Biochemist: The target is a PAS fold-3 domain-containing protein from Rhizobiaceae: MDDPALSGRETMKTDDALALLAAFVGRNDCPACSPVIEVLCSLPLSGVWKSELASGLLFWSPAVFDIYGFEQAEGPINFSRGMGSYHPEDREPLFEVIDRATRDRHGFSFNLRIKPGHATDDDDGWIFIRTEARFHVNEQGLDEIYGSVGISGSDERFIRTA

The starting binder is a nanobody, numbered sequentially along its chain: QVQLVESGGGLVQAGDSLRLSCAASGRIYLINAMGWFRQAPGKERERVASIETIEGTTDYADSVKGRFTISRDNAKRTLYLQMNTLKPEDTAVYYCAAKDFEGRYYWGQGTQVTVSS

Folding the sequences together gives this model.
């Protein structure tokens, strides 16, 4: 069953989310603490993030820390730390879509599994998350990917580009 | 997979400076740390300098502290080693290395540095 609470009501249009993420990407202070990001993060089950791929830095809004089960932190984390949360079977497909997005300069979306960082690992700690991502070259000429993430109600694994 | 290609080696005189470069490509977003290692003839490979992704924390071998500086340029995806006040004992093949989140190391082919007295 699709999420009928959303079918006649928009939580956020793609263009609106991109405008907020573009403002987030262009800032040079604590973007996860921005009032705009705080409003976006108050939307149901949504977090926003940005990654500078060449540096390996990953910036998370507060909701993303909650979704991944990490302690809240100021500033960036290792991109690779976030990748360590993913189910081993989901990692290579995820890396492949990031490679393609970077090479071909397009976005992607997926529904994949993570284990939150403080979950005890009885085999039942896996949850599905849904991500929508876009590719951008920032003002310094650096490749960035950015997007949203939320806990998914669907267990249907997928990855799609553009 | 991460590919590393060093450059900037050569023959110099004691007291000279030299800057090594390491171009990185591939899945560099999986890398937690990078560094320079060296191997002189008849000796084991030793760590020279390292730098971590987030904090930018650097670490140096005692033999090079104060003379060598590691840095990186994210826009160019390049790691540098600035080597000042070179000594004959710095003669070695210098290797760029990267370590990913699973602990795997990736190595370049190395670049020769020779310091004559």
């Amino acid at each position: 069953m699709d999420d009928p609470a959303l079918s006649g009501r928009e939580t956020m249009k793609t263009d609106d989310a991109l405008a907020l993420l573009a403002a987030f990407v262009g800032r040079n202070d604590c973007p996860a603490c921005s009032p705009v990001i705080e409003v976006l993060c108050s939307l149901p089950l949504s977090g926003v993030w940005k990654s500078e791929l060449a540096s390996g830095l990953l910036f998370w809004s507060p909701a993303v820390f909650d979704i991944y089960g990490f302690e809240q932190a100021e500033g960036p984390i290792n991109f690779s730390r976030g990748m360590g949360s993913y189910h081993p079977e989901d990692r290579e497909p995820l890396f492949e879509v990031i490679d393609r997005a970077t090479r071909d300069r397009h976005g992607f979306s997926f529904n994949l599994r993570i284990k939150p960082g403080h979950a005890t690992d009885d085999d039942d700690g896996w949850i599905f998350i849904r991500t929508e991502a876009r590719f951008h070259v920032n003002e310094q000429g650096l490749d960035e990917i950015y997007g949203s993430v939320g806990i998914s109600g669907s267990d249907e694994r997928f990855i799609r580009t553009a | 997979q991460v590919q590393l290609v060093e450059s900037g080696g050569g023959l110099v005189q004691a007291g000279d400076s030299l800057r090594l470069s390491c171009a990185a490509s591939g899945r560099i977003y999986l890398i937690n740390a990078m560094g320079w290692f060296r191997q002189a003839p008849g000796k084991e490979r030793e760590r020279v300098a390292s730098i971590e992704t987030i904090e930018g924390t650097t670490d140096y071998a005692d033999s090079v502290k104060g003379r060598f500086t590691i840095s990186r340029d994210n826009a160019k995806r390049t790691l540098y080693l600035q080597m000042n006040t070179l000594k004959p004992e710095d003669t070695a093949v210098y290797y760029c290395a990267a370590k990913d989140f699973e602990g795997r190391y990736y190595w370049g082919q190395g670049t020769q540095v020779t310091v004559s007295s």

Structural biologist: All structures and binding effects discussed here are computed predictions, not experimental measurements.

Biochemist: What does p.Leu30Asn do in the binder's CDR1?

Structural biologist: Leu30 rests against the target's helical residues Met83 and Phe95. With the replacement, predicted affinity is far lower. The mutant cannot be placed reliably, so its contacts are unknown, but a polar amide probably suits that greasy surface poorly.

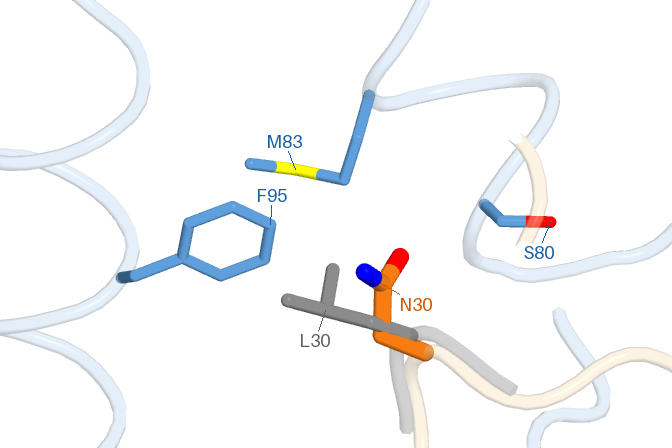
The p.Leu30Asn site near target Ser80, Met83 and Phe95, with the old side chain gray, the new one orange and target residues blue. Each close-up shows one of several predicted models, with close polar atoms joined by dashes; the text goes by what most predictions agree on, which may be fewer bonds.

Biochemist: And p.Tyr29Trp, next door?

Structural biologist: Tyr29 lies against target Leu53, Phe79 and Ile98, and hydrogen-bonds to Asp99 and the Phe95 backbone. The mutant ranks about level with the baseline, so tyrosine stays. Tryptophan contacts target Phe79, Phe95 and Ile98 without those hydrogen bonds, while binder Thr53 trades contact with target Gly56 for a hydrogen bond to Asn78. The broader ring may make up for the lost bonds.

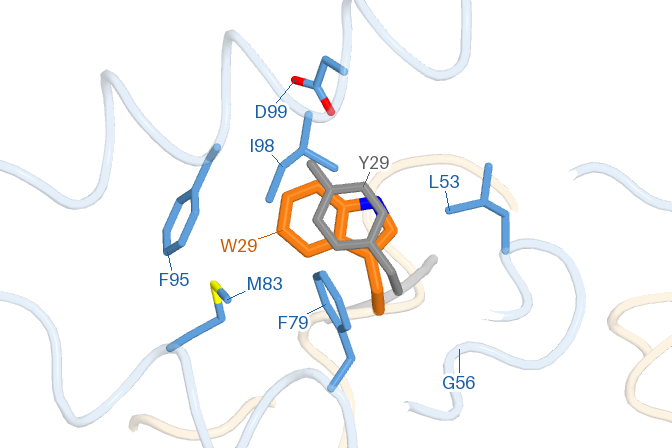
The p.Tyr29Trp site with target Leu53, Phe79, Phe95, Ile98 and Asp99.

Biochemist: What about p.Tyr29Ile?

Structural biologist: This removes the ring lying among target Leu53, Phe79 and Ile98. The modelled interaction gets much weaker, and no dependable arrangement emerges. Isoleucine is hydrophobic too, so the site seems to need an aromatic ring's reach or flat shape as well.

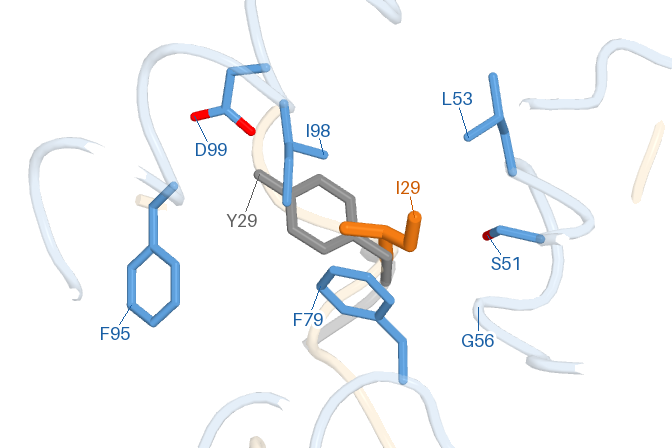
Target Leu53, Phe79 and Ile98 around p.Tyr29Ile.

Biochemist: How does p.Asp100Ala fare in CDR3?

Structural biologist: Binder Asp100 has no consistent contact with the target. The replacement is predicted to improve binding and enters the baseline. Alanine makes no lasting contact either, but binder Leu30 now reaches target Phe79 and binder Asn32 hydrogen-bonds to target Asn78. Binder Thr53 and Arg77 lose touch with target Gly56 and Ala54, respectively. Removing the charge might let the loops settle differently, though the contacts give no direct explanation.

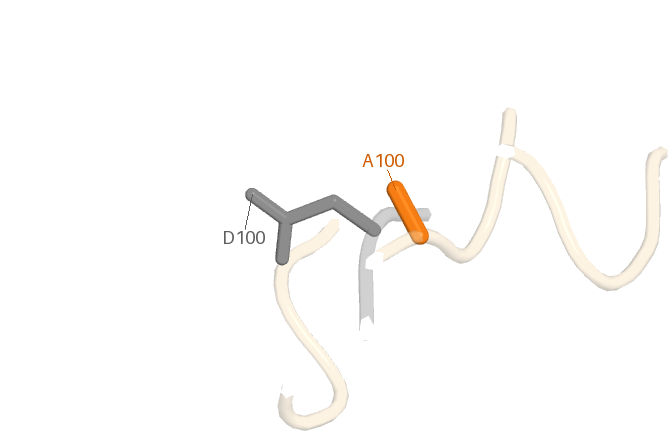
The p.Asp100Ala site, with no target residue close enough to draw.

Biochemist: What happens with p.Thr53Ala in CDR2?

Structural biologist: Binder Thr53 sits against Leu57 on a target strand. Computed binding drops sharply, and the mutant's position on the target becomes uncertain. That is a big effect for a modest contact, so threonine may also help shape its loop.

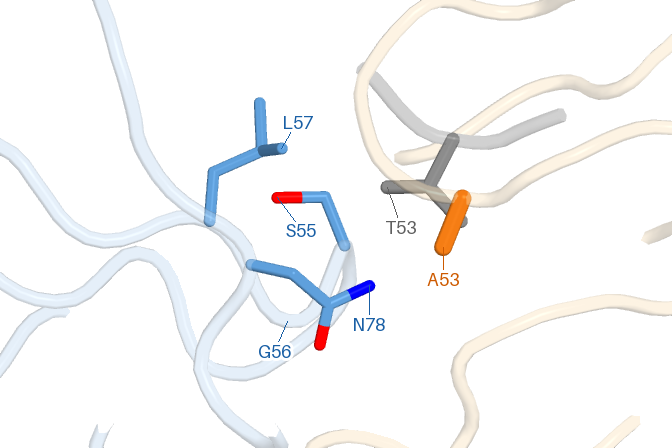
The p.Thr53Ala site beside target Ser55, Gly56, Leu57 and Asn78.

Biochemist: And p.Phe101Val in CDR3?

Structural biologist: Binder Phe101 spreads across target Ser80, Met83, Gly84, Arg91 and Phe95. The mutant ranks lower than the baseline. Valine keeps only Ser80, apparently being too short to span this helical surface. Binder Glu102 also loses its salt bridge to target Arg91, and binder Asn32 its hydrogen bond to target Asn78.

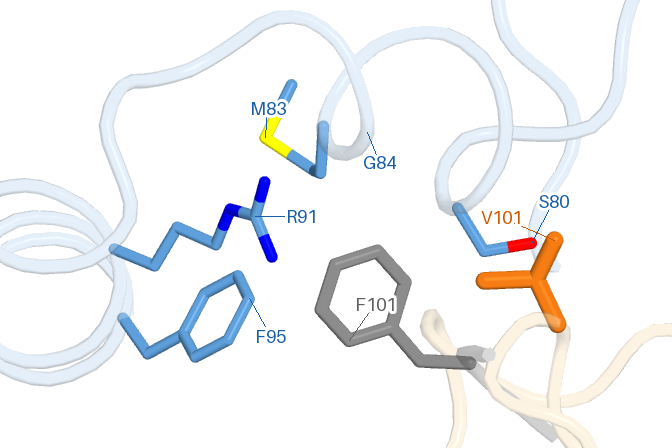
Target Ser80, Met83, Gly84, Arg91 and Phe95 around p.Phe101Val.

Biochemist: Back in CDR1, what does p.Leu30Trp give?

Structural biologist: In the current baseline, Leu30 nestles against target Phe79, Ser80 and Phe95. The replacement is predicted to impair binding severely, leaving no trustworthy complex. Tryptophan may be too bulky here; together with the asparagine result, that suggests both size and polarity matter.

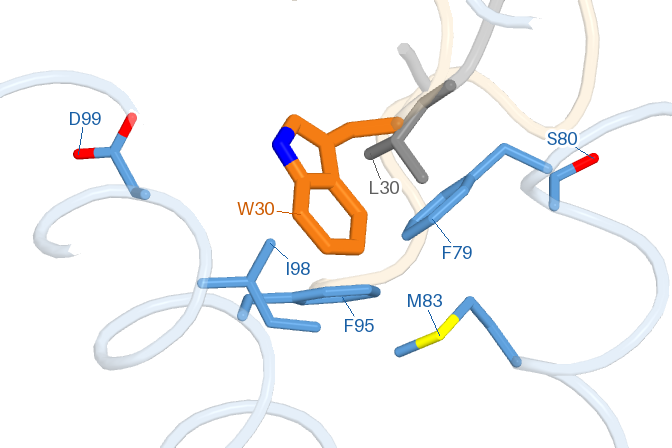
The p.Leu30Trp site with target Phe79, Ser80, Met83 and Phe95.

Biochemist: What about p.Arg27Tyr in the same loop?

Structural biologist: Binder Arg27 forms salt bridges with target Glu92 and Asp99 and leans against Phe95. Predicted affinity is much lower, with no well-defined binding mode. A neutral ring cannot balance the acidic side chains on that helix, which is the likely cost.

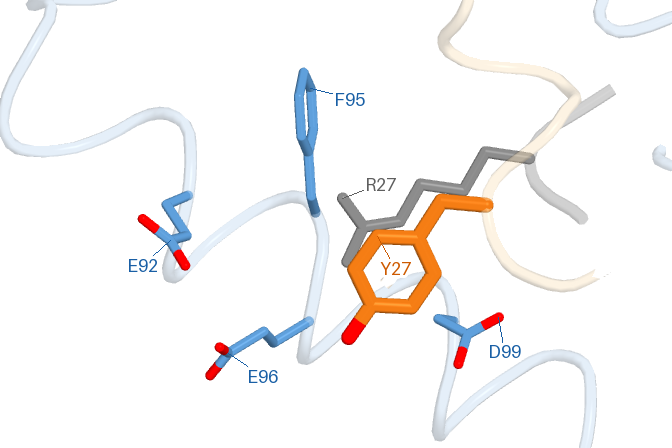
Target Glu92, Phe95, Glu96 and Asp99 near p.Arg27Tyr.

Biochemist: How does p.Tyr29Val compare?

Structural biologist: In this baseline, Tyr29 touches target Leu53, Phe79 and Ile98, hydrogen-bonds to Asp99, and shares a backbone hydrogen bond with Leu53. The mutant ranks far lower, and its placement is unreliable. Like isoleucine, valine branches close to the backbone and probably leaves much of the ring's space empty.

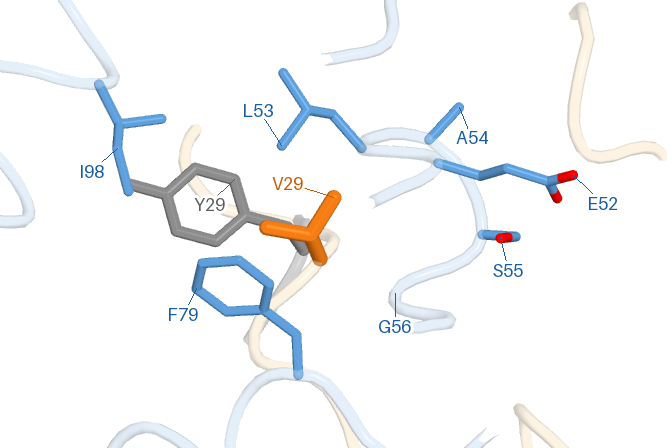
The p.Tyr29Val mutant overlaid on the baseline's pose, near target Leu53, Phe79 and Ile98.

Biochemist: And p.Tyr105Leu in CDR3?

Structural biologist: Binder Tyr105 makes no persistent contact with the target. The modelled interaction gets stronger, and the replacement is carried forward alongside p.Asp100Ala. Leucine stays off the target too. Binder Leu30 gains a backbone hydrogen bond to target Ser80, while binder Asn32 loses its bond to target Asn78. The benefit is presumably indirect, and these shifts do not clearly account for it.

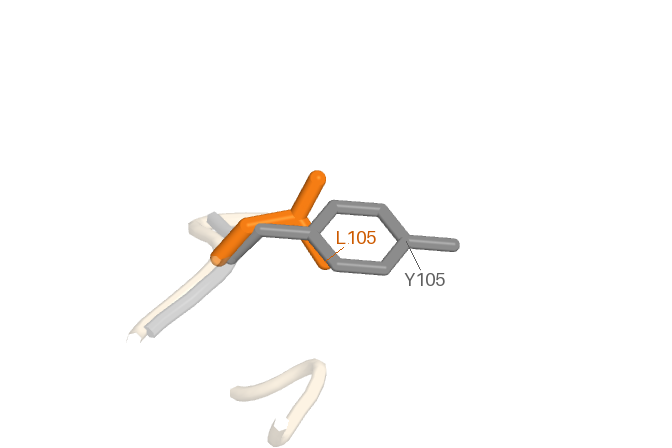
The p.Tyr105Leu site, with no target residue near enough to show.

Biochemist: What does p.Phe101His do?

Structural biologist: It replaces the ring covering target Ser80, Met83, Gly84, Arg91 and Phe95. Computed binding goes down. Histidine touches only target Ser80 and Arg81, and the salt bridge from binder Glu102 to target Arg91 disappears, as it does with valine. This patch seems to prefer a large, nonpolar ring, which may also help position the neighboring glutamate.

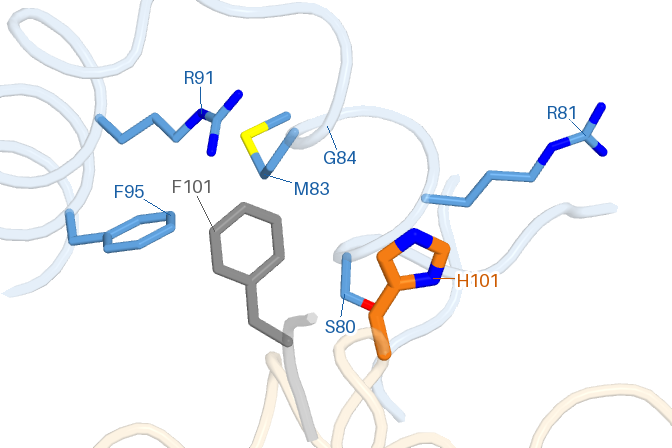
The p.Phe101His site with target Ser80, Arg81, Met83, Arg91 and Phe95.

Biochemist: What comes of p.Tyr29Arg?

Structural biologist: Tyr29 combines hydrophobic contact at target Leu53, Phe79 and Ile98 with hydrogen bonds to Asp99 and the Phe95 backbone. Arginine is predicted to impair binding greatly, and no convincing complex forms in the model. It could in principle pair with Asp99, but a flexible, charged chain is probably a poor substitute for a ring among nonpolar neighbors.

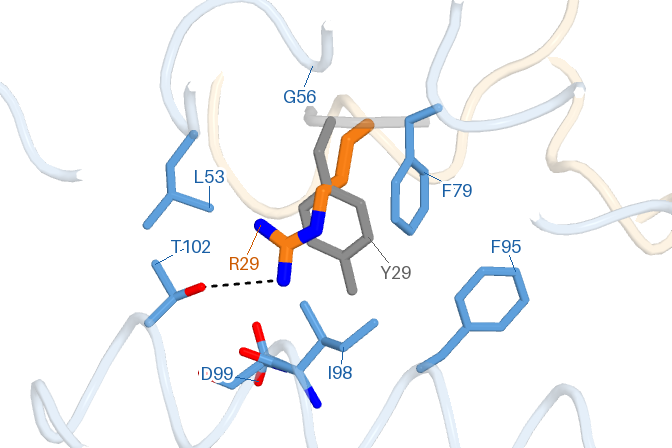
Target Leu53, Phe79, Ile98 and Asp99 around p.Tyr29Arg.

Biochemist: And p.Thr53Val in CDR2?

Structural biologist: Binder Thr53 now only grazes target Ser55, Leu57 and Asn78. Predicted affinity is lower. Valine brushes the same residues; binder Asn32 regains its hydrogen bond to target Asn78, but binder Tyr29 loses its bond to the target's Phe95 backbone. Valine keeps threonine's shape without the hydroxyl, while alanine lacks both and fares worse, so both features may contribute.

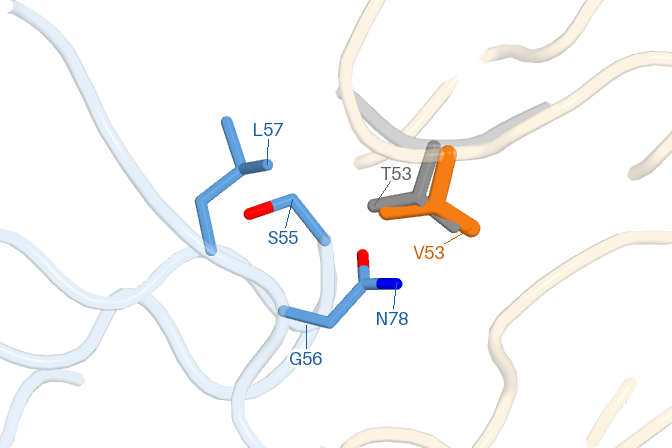
The p.Thr53Val site beside target Ser55, Gly56, Leu57 and Asn78.

Biochemist: How about p.Leu30Ile?

Structural biologist: Binder Leu30 contacts target Phe79 and Phe95, and its backbone hydrogen-bonds to Ser80. The modelled interaction gets weaker. Isoleucine retains Phe95 and the hydrogen bond but misses Phe79. Binder Tyr29 gains contact with target Phe95, and binder Asn32 slips away from target Asn78. Since the two side chains are isomers, where they branch appears to matter.

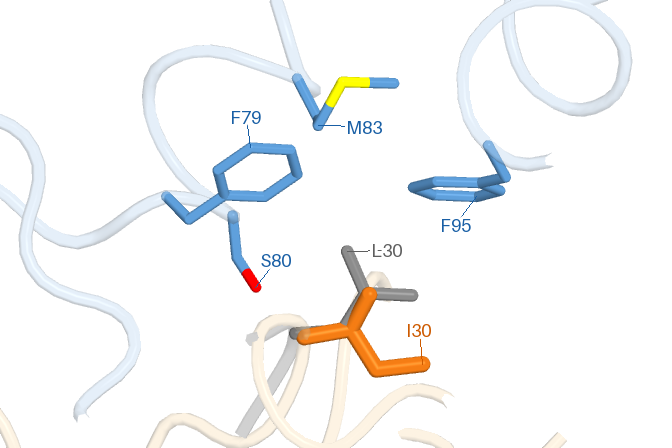
Target Phe79, Ser80, Met83 and Phe95 around p.Leu30Ile.

Biochemist: What happens with p.Ile54Tyr in CDR2?

Structural biologist: Binder Ile54 lies along a target loop, at Ile77 and Asn78. Computed binding goes down steeply. Tyrosine meets target Leu57 and Pro76 instead, and binder Asn32 loses contact with target Asn78. The long, rigid ring may be unable to tuck in beside Ile77.

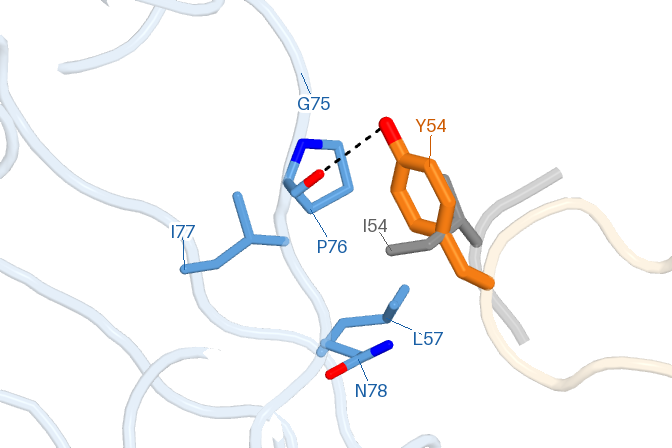
The p.Ile54Tyr site with target Leu57, Pro76, Ile77 and Asn78.

Biochemist: And p.Ile54Leu?

Structural biologist: Again the starting point is isoleucine against target Ile77 and Asn78. This mutant ranks higher and becomes the baseline. Leucine keeps Ile77 and exchanges Asn78 for Pro76, while binder Thr53 picks up target Gly56. Branching farther from the backbone plausibly fits the nonpolar proline and isoleucine better, without tyrosine's bulk.

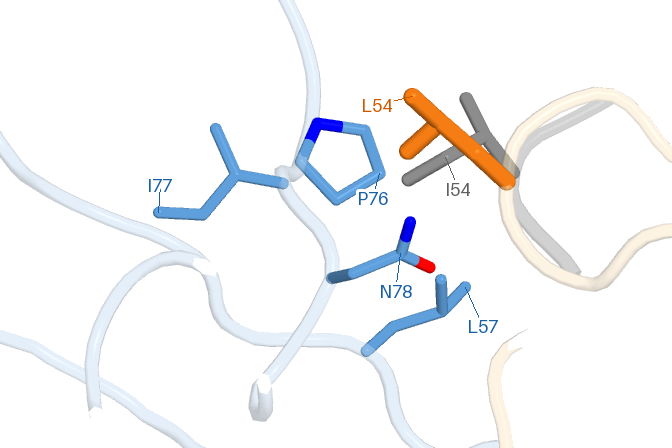
Target Leu57, Pro76, Ile77 and Asn78 near p.Ile54Leu.

Biochemist: What does p.Tyr29Asn do on that baseline?

Structural biologist: Tyr29 still sits among target Leu53, Phe79 and Ile98, bonded to Asp99 and the Phe95 backbone. Predicted affinity is far lower, and the model settles on no credible arrangement. Asparagine can form hydrogen bonds, but is probably too short to reach those partners and too polar for the surroundings.

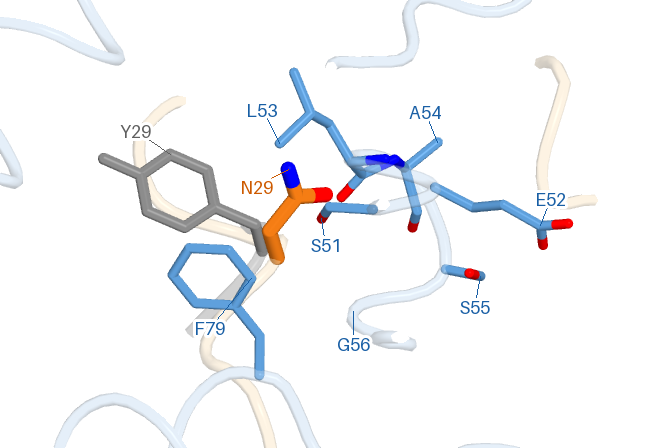
The p.Tyr29Asn mutant overlaid on the baseline's pose, near target Leu53, Gly56 and Phe79.

Biochemist: And p.Tyr29Thr?

Structural biologist: It alters the same tyrosine, with its hydrophobic contacts and its bonds to target Asp99 and Phe95. The modelled interaction gets far weaker, with no reliable placement. Threonine keeps a hydroxyl, but close to the backbone. Only tryptophan matches tyrosine here, which points to the aromatic ring as the key feature.

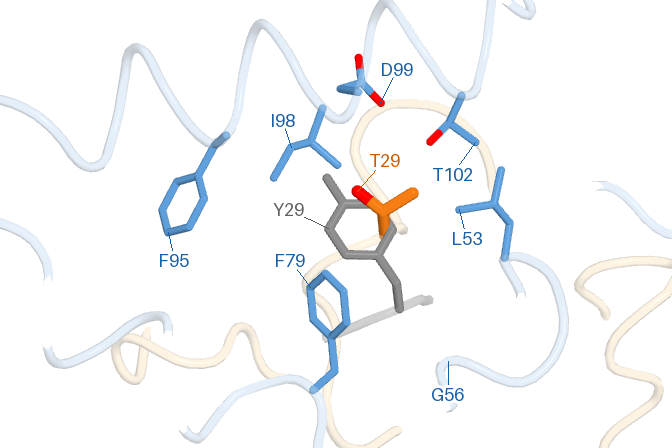
Target Leu53, Phe79, Phe95, Ile98 and Asp99 around p.Tyr29Thr.

Biochemist: Which design comes out best overall?

Structural biologist: The one carrying p.Ile54Leu, p.Asp100Ala and p.Tyr105Leu. It ranks far higher than the start, and its interface is predicted with confidence. Its sequence is: QVQLVESGGGLVQAGDSLRLSCAASGRIYLINAMGWFRQAPGKERERVASIETLEGTTDYADSVKGRFTISRDNAKRTLYLQMNTLKPEDTAVYYCAAKAFEGRLYWGQGTQVTVSS

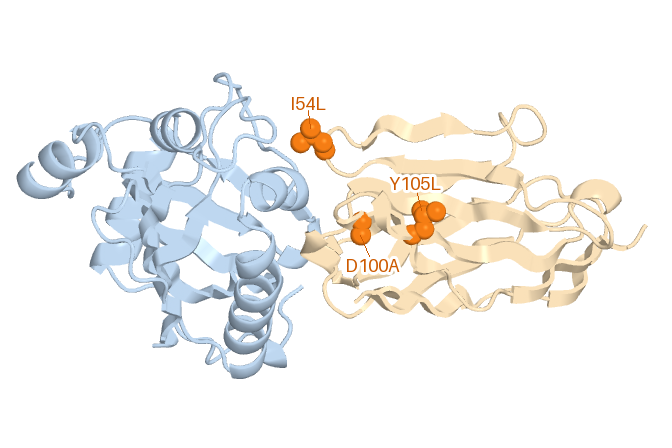
The whole final complex, with the target pale blue, the binder pale orange and the side chains that differ from the start as orange spheres.

Biochemist: So what does this target want from a binder?

Structural biologist: The predictions favor a CDR1 fitted closely to the target's helices. Binder position 27 suits arginine, facing target Glu92 and Asp99. Position 29 calls for a large aromatic, tyrosine or tryptophan, against target Phe79 and Ile98. Position 30 prefers leucine, against target Phe79 and Phe95.

In CDR2, they favor threonine at 53, beside target Gly56 and Leu57, and leucine at 54, against target Pro76 and Ile77. In CDR3, Phe101 covers the patch around target Met83 and Phe95, with binder Glu102 paired to target Arg91. Alanine at 100 and leucine at 105 are favored despite having no stable target contact.

The models argue against a neutral ring at 27, nonaromatic residues at 29, polar, bulky or beta-branched residues at 30, loss of the hydroxyl at 53, tyrosine at 54, and smaller or more polar side chains at 101.